# Tuning a minibinder against an AsnC family protein

A tyrosine sits on a beta strand of the target, an AsnC family protein from Actinomycetes, offering a partner both a ring to lean against and a hydroxyl for hydrogen bonding. The partner here is a 72-residue minibinder.

Target sequence: MALASPGPIRIAKGAAAESHNPNSHYPNSRYPNRSVRCHVVVQAYILIQTEVGKAASVAEAIAGIAGVVLAEDVTGPYDVIARVEANTVDELGKLVIAKIQDVPGITRTLTCTVVHV

Starting binder: SILEFLFRRAYPKLSPEQRERLEKLRANPEGVEPLLFEHDGEITAIFVLDDPDSDEPLVMVFVFPAEALKAS

Folding the sequences together gives this model.
């Protein structure tokens, strides 16, 4: 049977881990300083399915990983959504995605490229 | 709607594969509702559609300036 489409997915922006991003994740590490070459930043969203009841703990763990800009538990076909950034595609794959996969409670991940409009 | 807005603005920038995926989203509007959130003046729209032709869902993620939506 086709899986039932979930209802609207909401992300609570107020729970953002803003205080951790600007100070520790970049070699030149001043995000407010728009002069850092944003054009070299590689971005992706990672959609994550977790074991039952693990979404909040997984989201919290992921939010603490270097390169993760945002991690929120959500409702819908996925349990956690993470936005990640790195300086290169190779760095994104090795440092951010691999470390995310080490978080206990994750059952599946889907890495999505971003279309900037 | 957000989907029609994205179709107009994103379609010219997409690869043929990405265009096909966007057309699938447009062709199946029932039950499809994007996850929307705003961060730093940008809006992110995430579409997830059950794809009967695949074992994996069709997913597309768009990021655009919030101002672009207000101007439309």
């Amino acid at each position: 049977m086709a899986l039932a489409s979930p209802g609207p997915i909401r992300i609570a922006k107020g729970a953002a881990a803003e205080s951790h991003n600007p100070n520790s994740h970049y070699p030149n590490s001043r995000y407010p300083n728009r002069s850092v070459r944003c054009h070299v930043v590689v971005q992706a969203y990672i959609l994550i399915q977790t074991e039952v009841g693990k979404a909040a703990s997984v989201a919290e763990a992921i939010a603490g990983i270097a390169g993760v800009v945002l991690a929120e538990d959500v409702t819908g076909p996925y349990d956690v959504i993470a936005r990640v950034e790195a300086n290169t595609v190779d760095e994104l794959g090795k440092l951010v995605i691999a470390k995310i996969q080490d978080v206990p409670g994750i059952t599946r991940t889907l890495t999505c490229t971003v279309v900037h409009v | 709607s957000i989907l029609e807005f994205l179709f107009r603005r994103a379609y010219p920038k997409l690869s043929p594969e990405q265009r096909e995926r966007l057309e699938k989203l447009r062709a199946n509007p029932e039950g499809v509702e994007p996850l929307l959130f705003e961060h730093d003046g940008e809006i992110t729209a995430i579409f997830v559609l059950d794809d009967p032709d695949s074992d994996e869902p069709l997913v597309m993620v768009f990021v655009f300036p919030a101002e672009a939506l207000k101007a439309s």

That tyrosine is target Y45, and at the start binder F37, T44, I46 and V61 gather around it. The binder's third strand also forms backbone hydrogen bonds with V115 and V117 in the target's tail.

Every structure and binding verdict here comes from computation, not experiment. In each round, a script makes substitutions in the parent sequence, meaning the best binder so far, and they are kept only if the variant comes out ahead.

1. What do P34G, L35W and I46L do together? In the binder's first strand, P34 has no lasting contact and L35 touches target I11; second-strand I46 meets target Y45 and I81. Prediction: the variant outperforms the start in silico and becomes the parent sequence. The binder repositions, and G34 forms backbone hydrogen bonds with target P8 and R10, plausibly helped by an amide hydrogen that proline lacks. W35 nestles among target R10, V74, P77 and I81 and hydrogen-bonds to the T75 backbone, while L46 meets target Y45 and L47. No single substitution can take the credit.

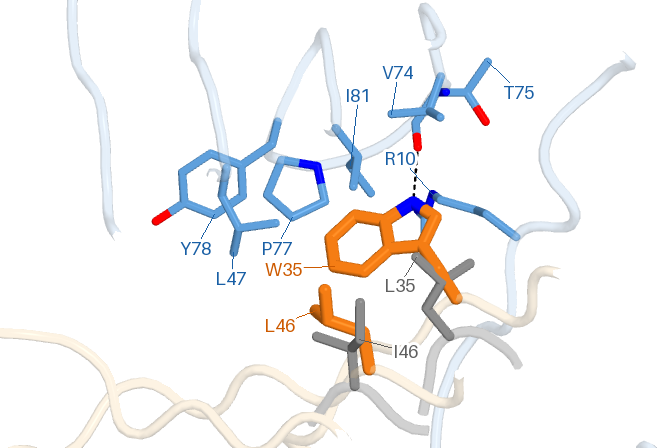
L35W and I46L near target R10, L47, V74, P77 and I81, with old side chains gray, new ones orange and target residues blue. In every panel, a dashed line is a polar contact in that particular model; only those that persist from model to model count as bonds in the text.

2. How do P29F, L36M and V59F fare? Binder P29 touches target P6 and bonds to the G7 backbone, L36 touches target I9 and bonds to the R10 backbone, and V59 rests against target L47 and C112. Prediction: the trio is expected to impair binding severely. No reliable bound arrangement emerges, so contacts cannot identify the cause.

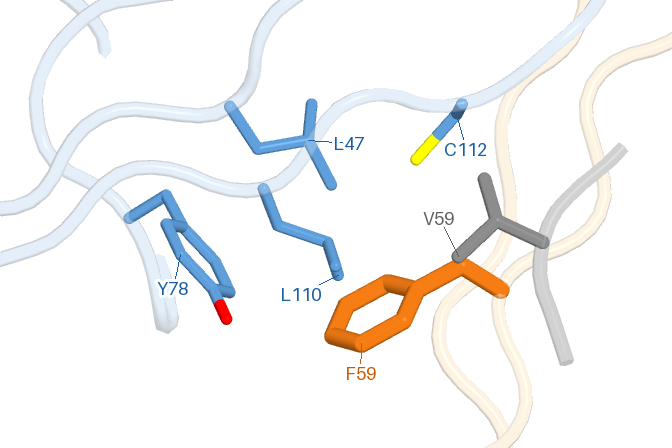
V59F beside target L47, Y78, L110 and C112.

3. What about S1Y, L36F and P65N? Binder S1 and P65 graze target S5 and V117 respectively, while L36 lies along target I9 and R10. Prediction: this variant underperforms by a wide margin in silico. Its placement is uncertain; a ring at position 36 might crowd the paired backbones, but that change is not isolated.

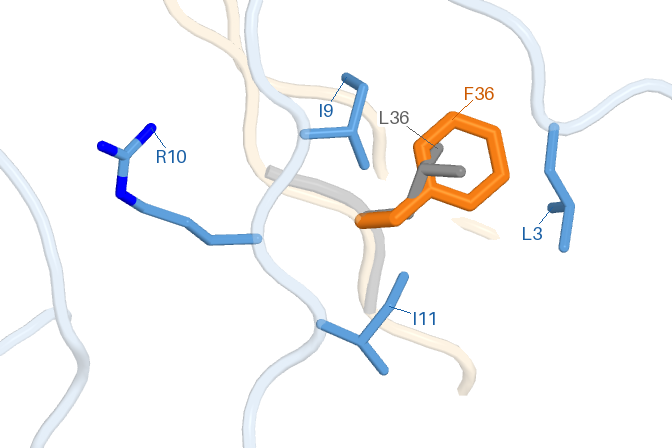
L36F near target I9, R10 and I11, with the variant overlaid on the parent's pose.

4. What follows from I2V and Q18Y, both in helices? Binder I2 has no regular partner on the target, and Q18 only brushes target V115. Prediction: the pair impairs modelled binding. V2 skims target I9, while Y18 leans on target V115 and hydrogen-bonds to T113. These added contacts do not explain the decline.

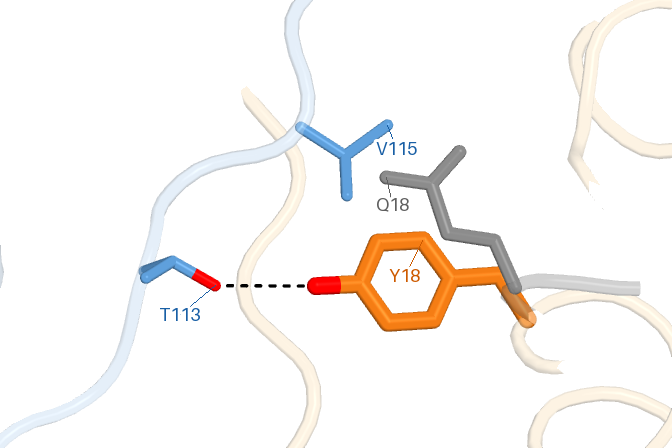
Q18Y with target T113 and V115.

5. How does the sheet respond to L36S, F37Y and V48L? Binder L36 adjoins target I9 and R10, F37 contacts target A12, V74 and I81, and V48 meets target Y78. Prediction: in silico, the variant underperforms the parent sequence. The complex is too uncertain to read, though adding polar groups at two nonpolar contacts may contribute.

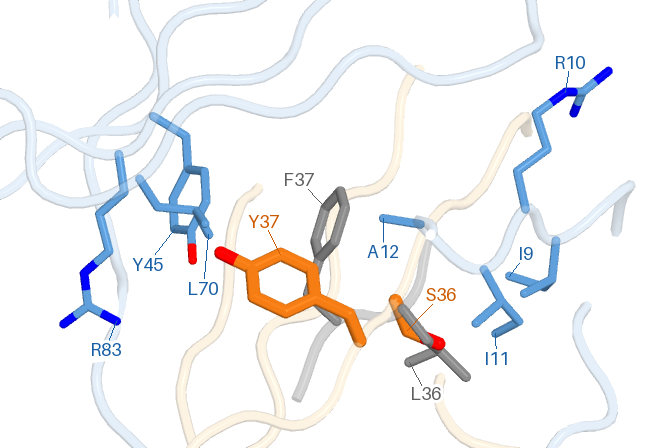
F37Y and L36S overlaid on the parent's pose, near target I9, R10, A12 and Y45.

6. What happens with L14E and V48E? Binder L14, in a loop, lightly touches target V115, and V48 sits against target Y78. Prediction: computed binding is sharply impaired. The binder finds no dependable placement. Burying a charge against the target's Y78 ring could be costly, but either glutamate might be responsible.

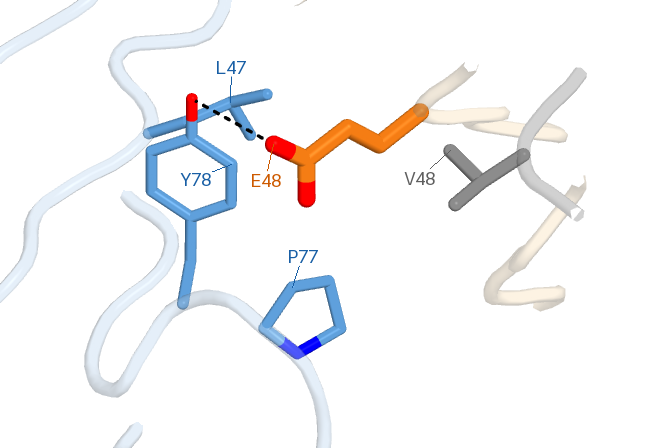
V48E beside target L47, P77 and Y78.

7. Where do S1D, W35R and V63S lead? Binder S1 grazes target S5, W35 occupies the patch around target V74, P77 and I81, and V63 contacts target V114 and H116 while pairing with the tail. Prediction: the combination underperforms in silico. In an altered pose, D1 has no stable contact and R35 keeps only target V74. S63 retains its backbone bonds but loses target V114, and binder V48 leaves target Y78. Reduced nonpolar packing is a likely cause.

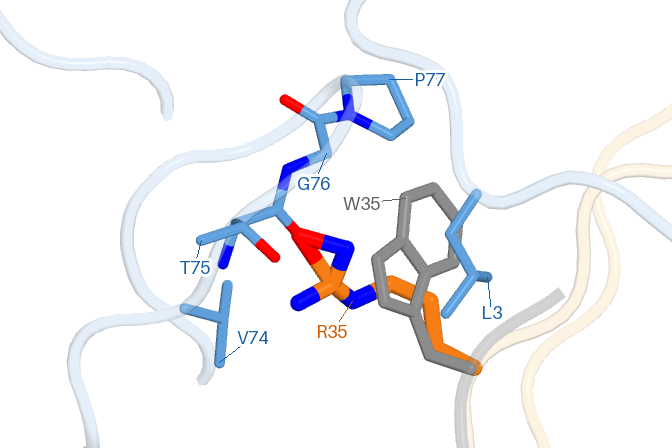
W35R near target V74, T75 and P77, with the parent overlaid on the new pose.

8. What does V61A do alone? Binder V61, in the third strand, touches target Y45 and V114 and bonds to the V115 backbone. Prediction: alanine is expected to improve binding, and it joins the parent sequence. A61 gives up target Y45 but keeps the rest. Meanwhile, binder W35 gains target L47 and Y78, and binder H39 reaches target L70, suggesting that a smaller side chain lets the sheet settle more comfortably.

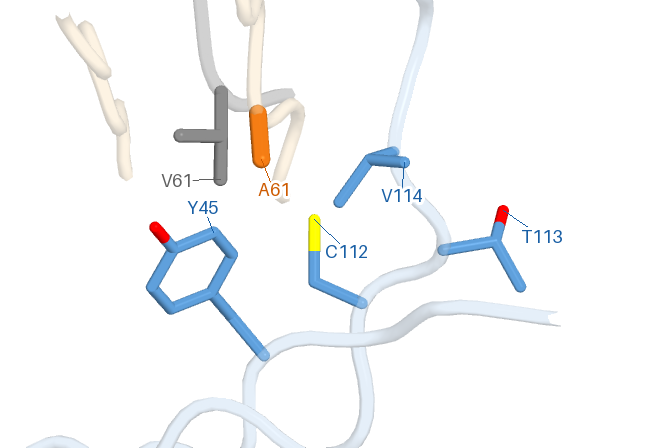
V61A with target Y45, C112, T113 and V114.

9. How does L36W compare? Binder L36 now rests on target I11 and bonds to the R10 backbone. Prediction: tryptophan greatly underperforms leucine in silico. W36 adds contact with target I9 and a backbone bond to A12, but binder E33 loses its salt bridge to target R10, and binder W35 and H39 lose target L47 and L70. The bulky ring seems to gain locally at its neighbors' expense.

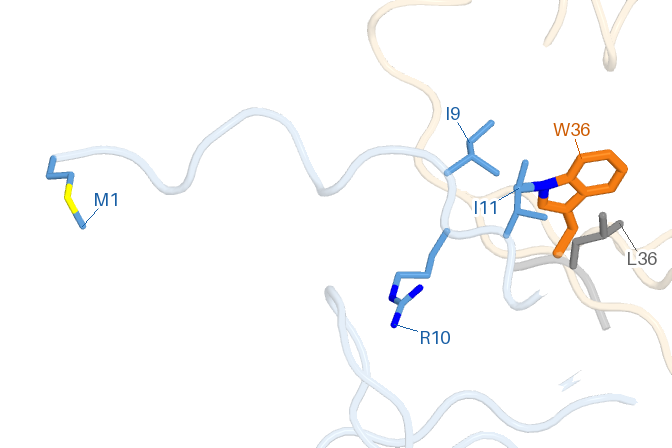
L36W among target M1, I9, R10 and I11.

10. What is the effect of F47E? Binder F47, in the second strand, lies against target I9. Prediction: the substitution strongly impairs modelled binding. E47 holds no lasting contact, the binder moves, and its E33, G34 and W35 all lose interactions with target R10. The phenyl ring may help position this stretch of the target in a way a carboxylate cannot.

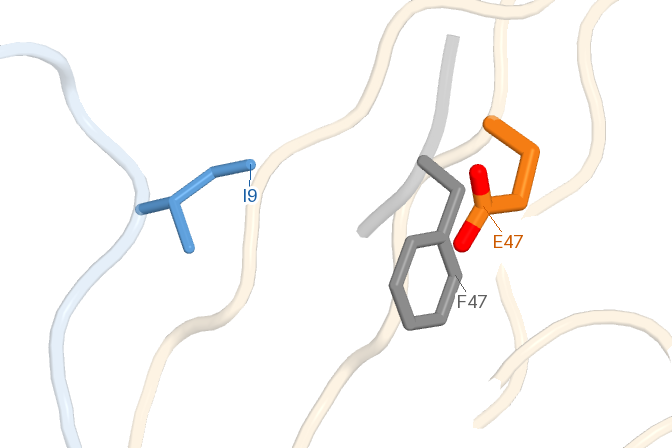
F47E next to target I9.

11. What comes of V59P? Binder V59 contacts target L110 and C112 from the third strand. Prediction: the proline variant underperforms in silico. P59 keeps both partners, yet the pose changes and binder E33 loses its bridge to target R10, even as binder L14 gains target V115. Proline's constrained backbone probably suits the strand poorly.

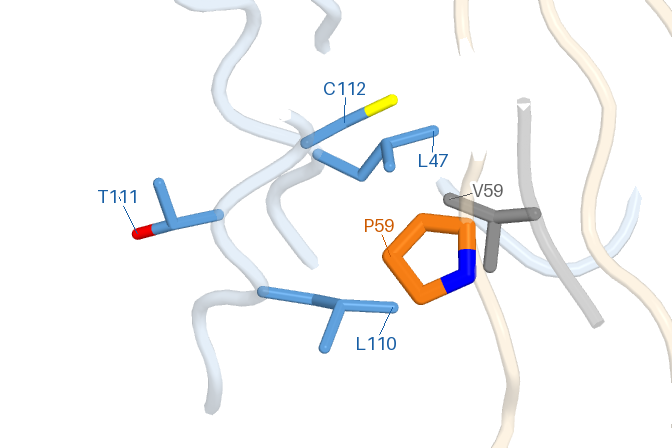
V59P with target L47, L110, T111 and C112.

12. How do L36I, E42S and A61V combine? Binder L36 adjoins target R10 and I11, E42 forms a salt bridge with target R83, and A61 meets target V114 and V115. Prediction: together they are expected to impair binding. In a shifted pose, I36 makes only glancing contacts, S42 loses the bridge, and V61 regains target Y45. Binder positions 34 and 36 both lose backbone bonding to target R10, which may matter, as may undoing round 8.

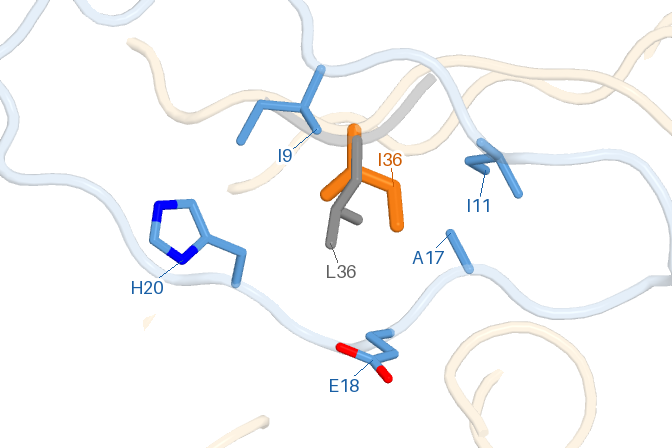
L36I near target I9, I11 and A17, with the parent overlaid on the new pose.

13. What about S1K and E38D? Binder S1 and E38 make only faint contact, with target A2 and A16 respectively. Prediction: in silico, this pair heavily underperforms the parent sequence. K1 has no regular partner, D38 makes a backbone hydrogen bond with target N23, and binder W35 loses target R10. Such modest changes leave the size of the drop unexplained.

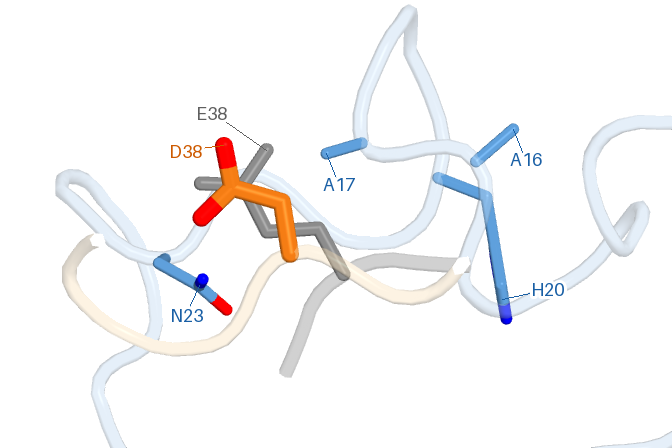
E38D with target A16, A17, H20 and N23.

14. What do I2V, E42D and P65Q change? Binder I2 and P65 skim target I9 and V117 respectively, and E42 pairs with target R83. Prediction: computed binding is impaired. Q65 still brushes target V117, but V2 and D42 have no lasting contacts. Aspartate may be too short for the salt bridge, though its effect is not isolated.

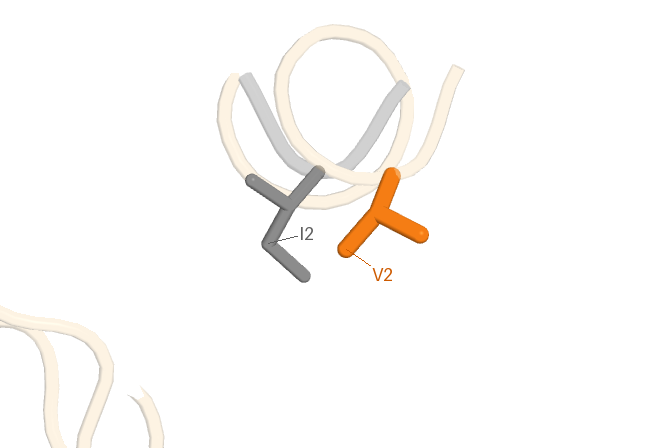
I2V with the parent overlaid on the new pose and no target residue near enough to draw.

15. How do E33D, G34Q and A61L play out? Binder E33 bridges to target R10 and touches P77, G34 bonds to the target backbone at P8 and R10, and A61 sits by target V114 and V115. Prediction: the variant underperforms drastically in silico. No trustworthy complex emerges. Extra bulk at position 61 would fit round 8 as a cause, but any of the three could contribute.

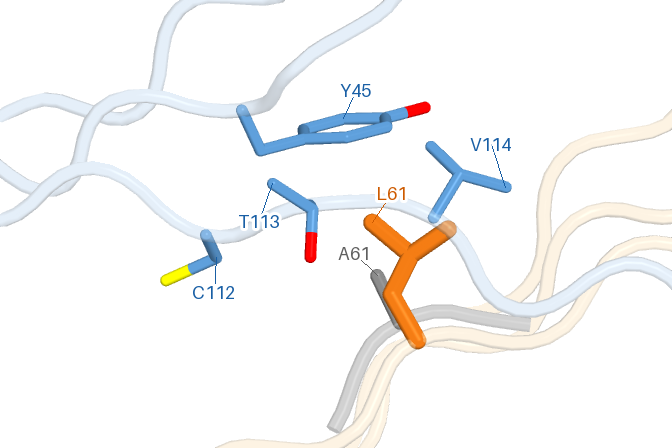
A61L beside target Y45, C112, T113 and V114.

16. What does G34P do on its own? Binder G34 hydrogen-bonds through its backbone to target P8 and R10. Prediction: restoring the original proline is expected to impair binding greatly. P34 holds no stable contact and the binder moves, with W35 picking up target P6 while both E33 and W35 lose target R10. Proline's missing amide hydrogen and rigid ring probably prevent the backbone pairing.

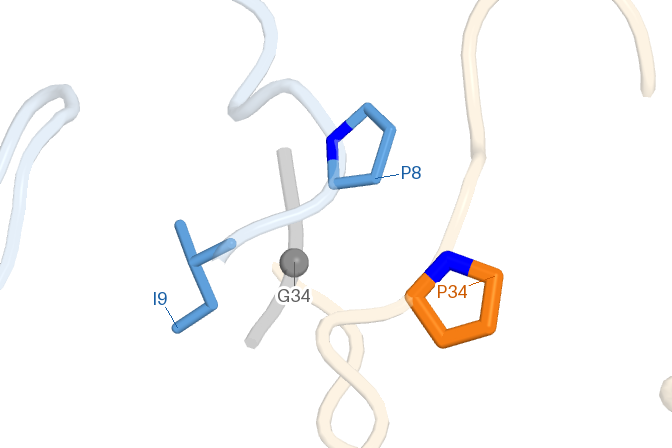
G34P with target P8 and I9.

17. What results from I2L and V63E? Binder I2 grazes target I9, while V63 touches target V114 and H116 and bonds to the V115 and V117 backbones. Prediction: the pair improves modelled binding, and both enter the parent sequence. E63 keeps the backbone bonds and the target V114 contact, hydrogen-bonds to target H116, and takes over the salt bridge to target R83 from binder E42. Binder L46 trades target Y45 for I81. L2 has no regular contact, so E63 looks the likelier contributor, though neither is tested alone.

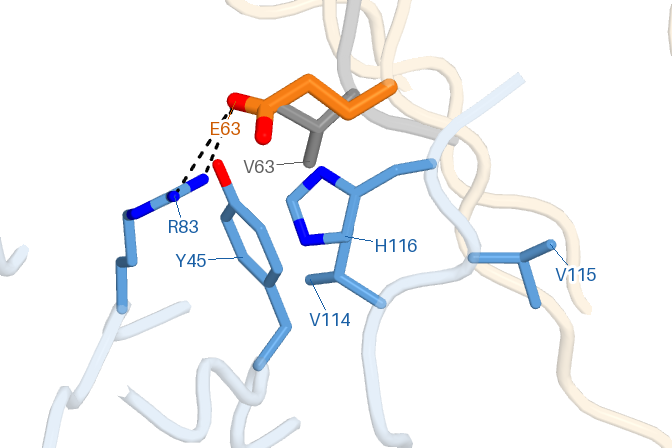
V63E among target Y45, R83, V114, V115 and H116.

18. How do S1D and E23R fare? Neither binder S1 nor E23, in the second helix, has a lasting target contact. Prediction: the variant underperforms in silico. The new residues also lack partners, and binder L46 regains target Y45, so the contacts offer no clear reason.

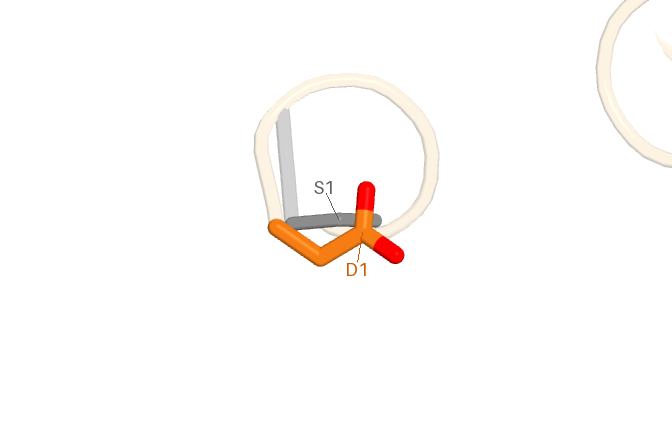
S1D with the parent overlaid on the new pose and no target residue within drawing range.

The best design overall comes from round 17. It carries I2L, P34G, L35W, I46L, V61A and V63E, has a confidently modelled interface, and far outperforms the start in silico.

Final binder: SLLEFLFRRAYPKLSPEQRERLEKLRANPEGVEGWLFEHDGEITALFVLDDPDSDEPLVMAFEFPAEALKAS

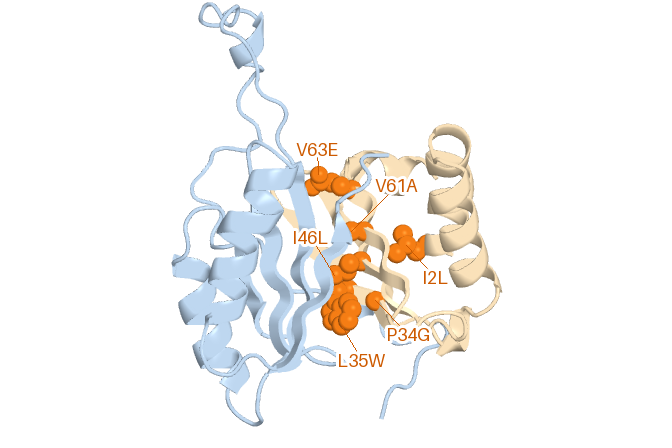
The whole final complex, with the target pale blue, the binder pale orange and side chains that differ from the start as orange spheres.

For this target, the predictions favor a binder sheet that pairs backbones on both sides: positions 34 and 36 with target R10 and A12, and positions 61 and 63 with target V115 and V117. They prefer glycine to proline at 34, leucine at 36 and a small alanine at 61. Glutamates at 33 and 63 complement target R10 and R83.

Between these edges, the favored surface is mostly nonpolar. Binder W35 covers target L47, V74, P77 and I81, binder F37 and T44 hold target Y45, and binder L46, V48 and V59 spread across target L47, Y78, L110 and C112. Binder F62 and F64 cover target V117. Several of these roles rest on modelled contacts rather than isolated substitutions.

The single substitutions argue against proline at binder positions 34 and 59, tryptophan at 36 and glutamate at 47. With less certainty, the combined ones also discourage charge at 35 and 48, other replacements for leucine at 36, and bulk at 61.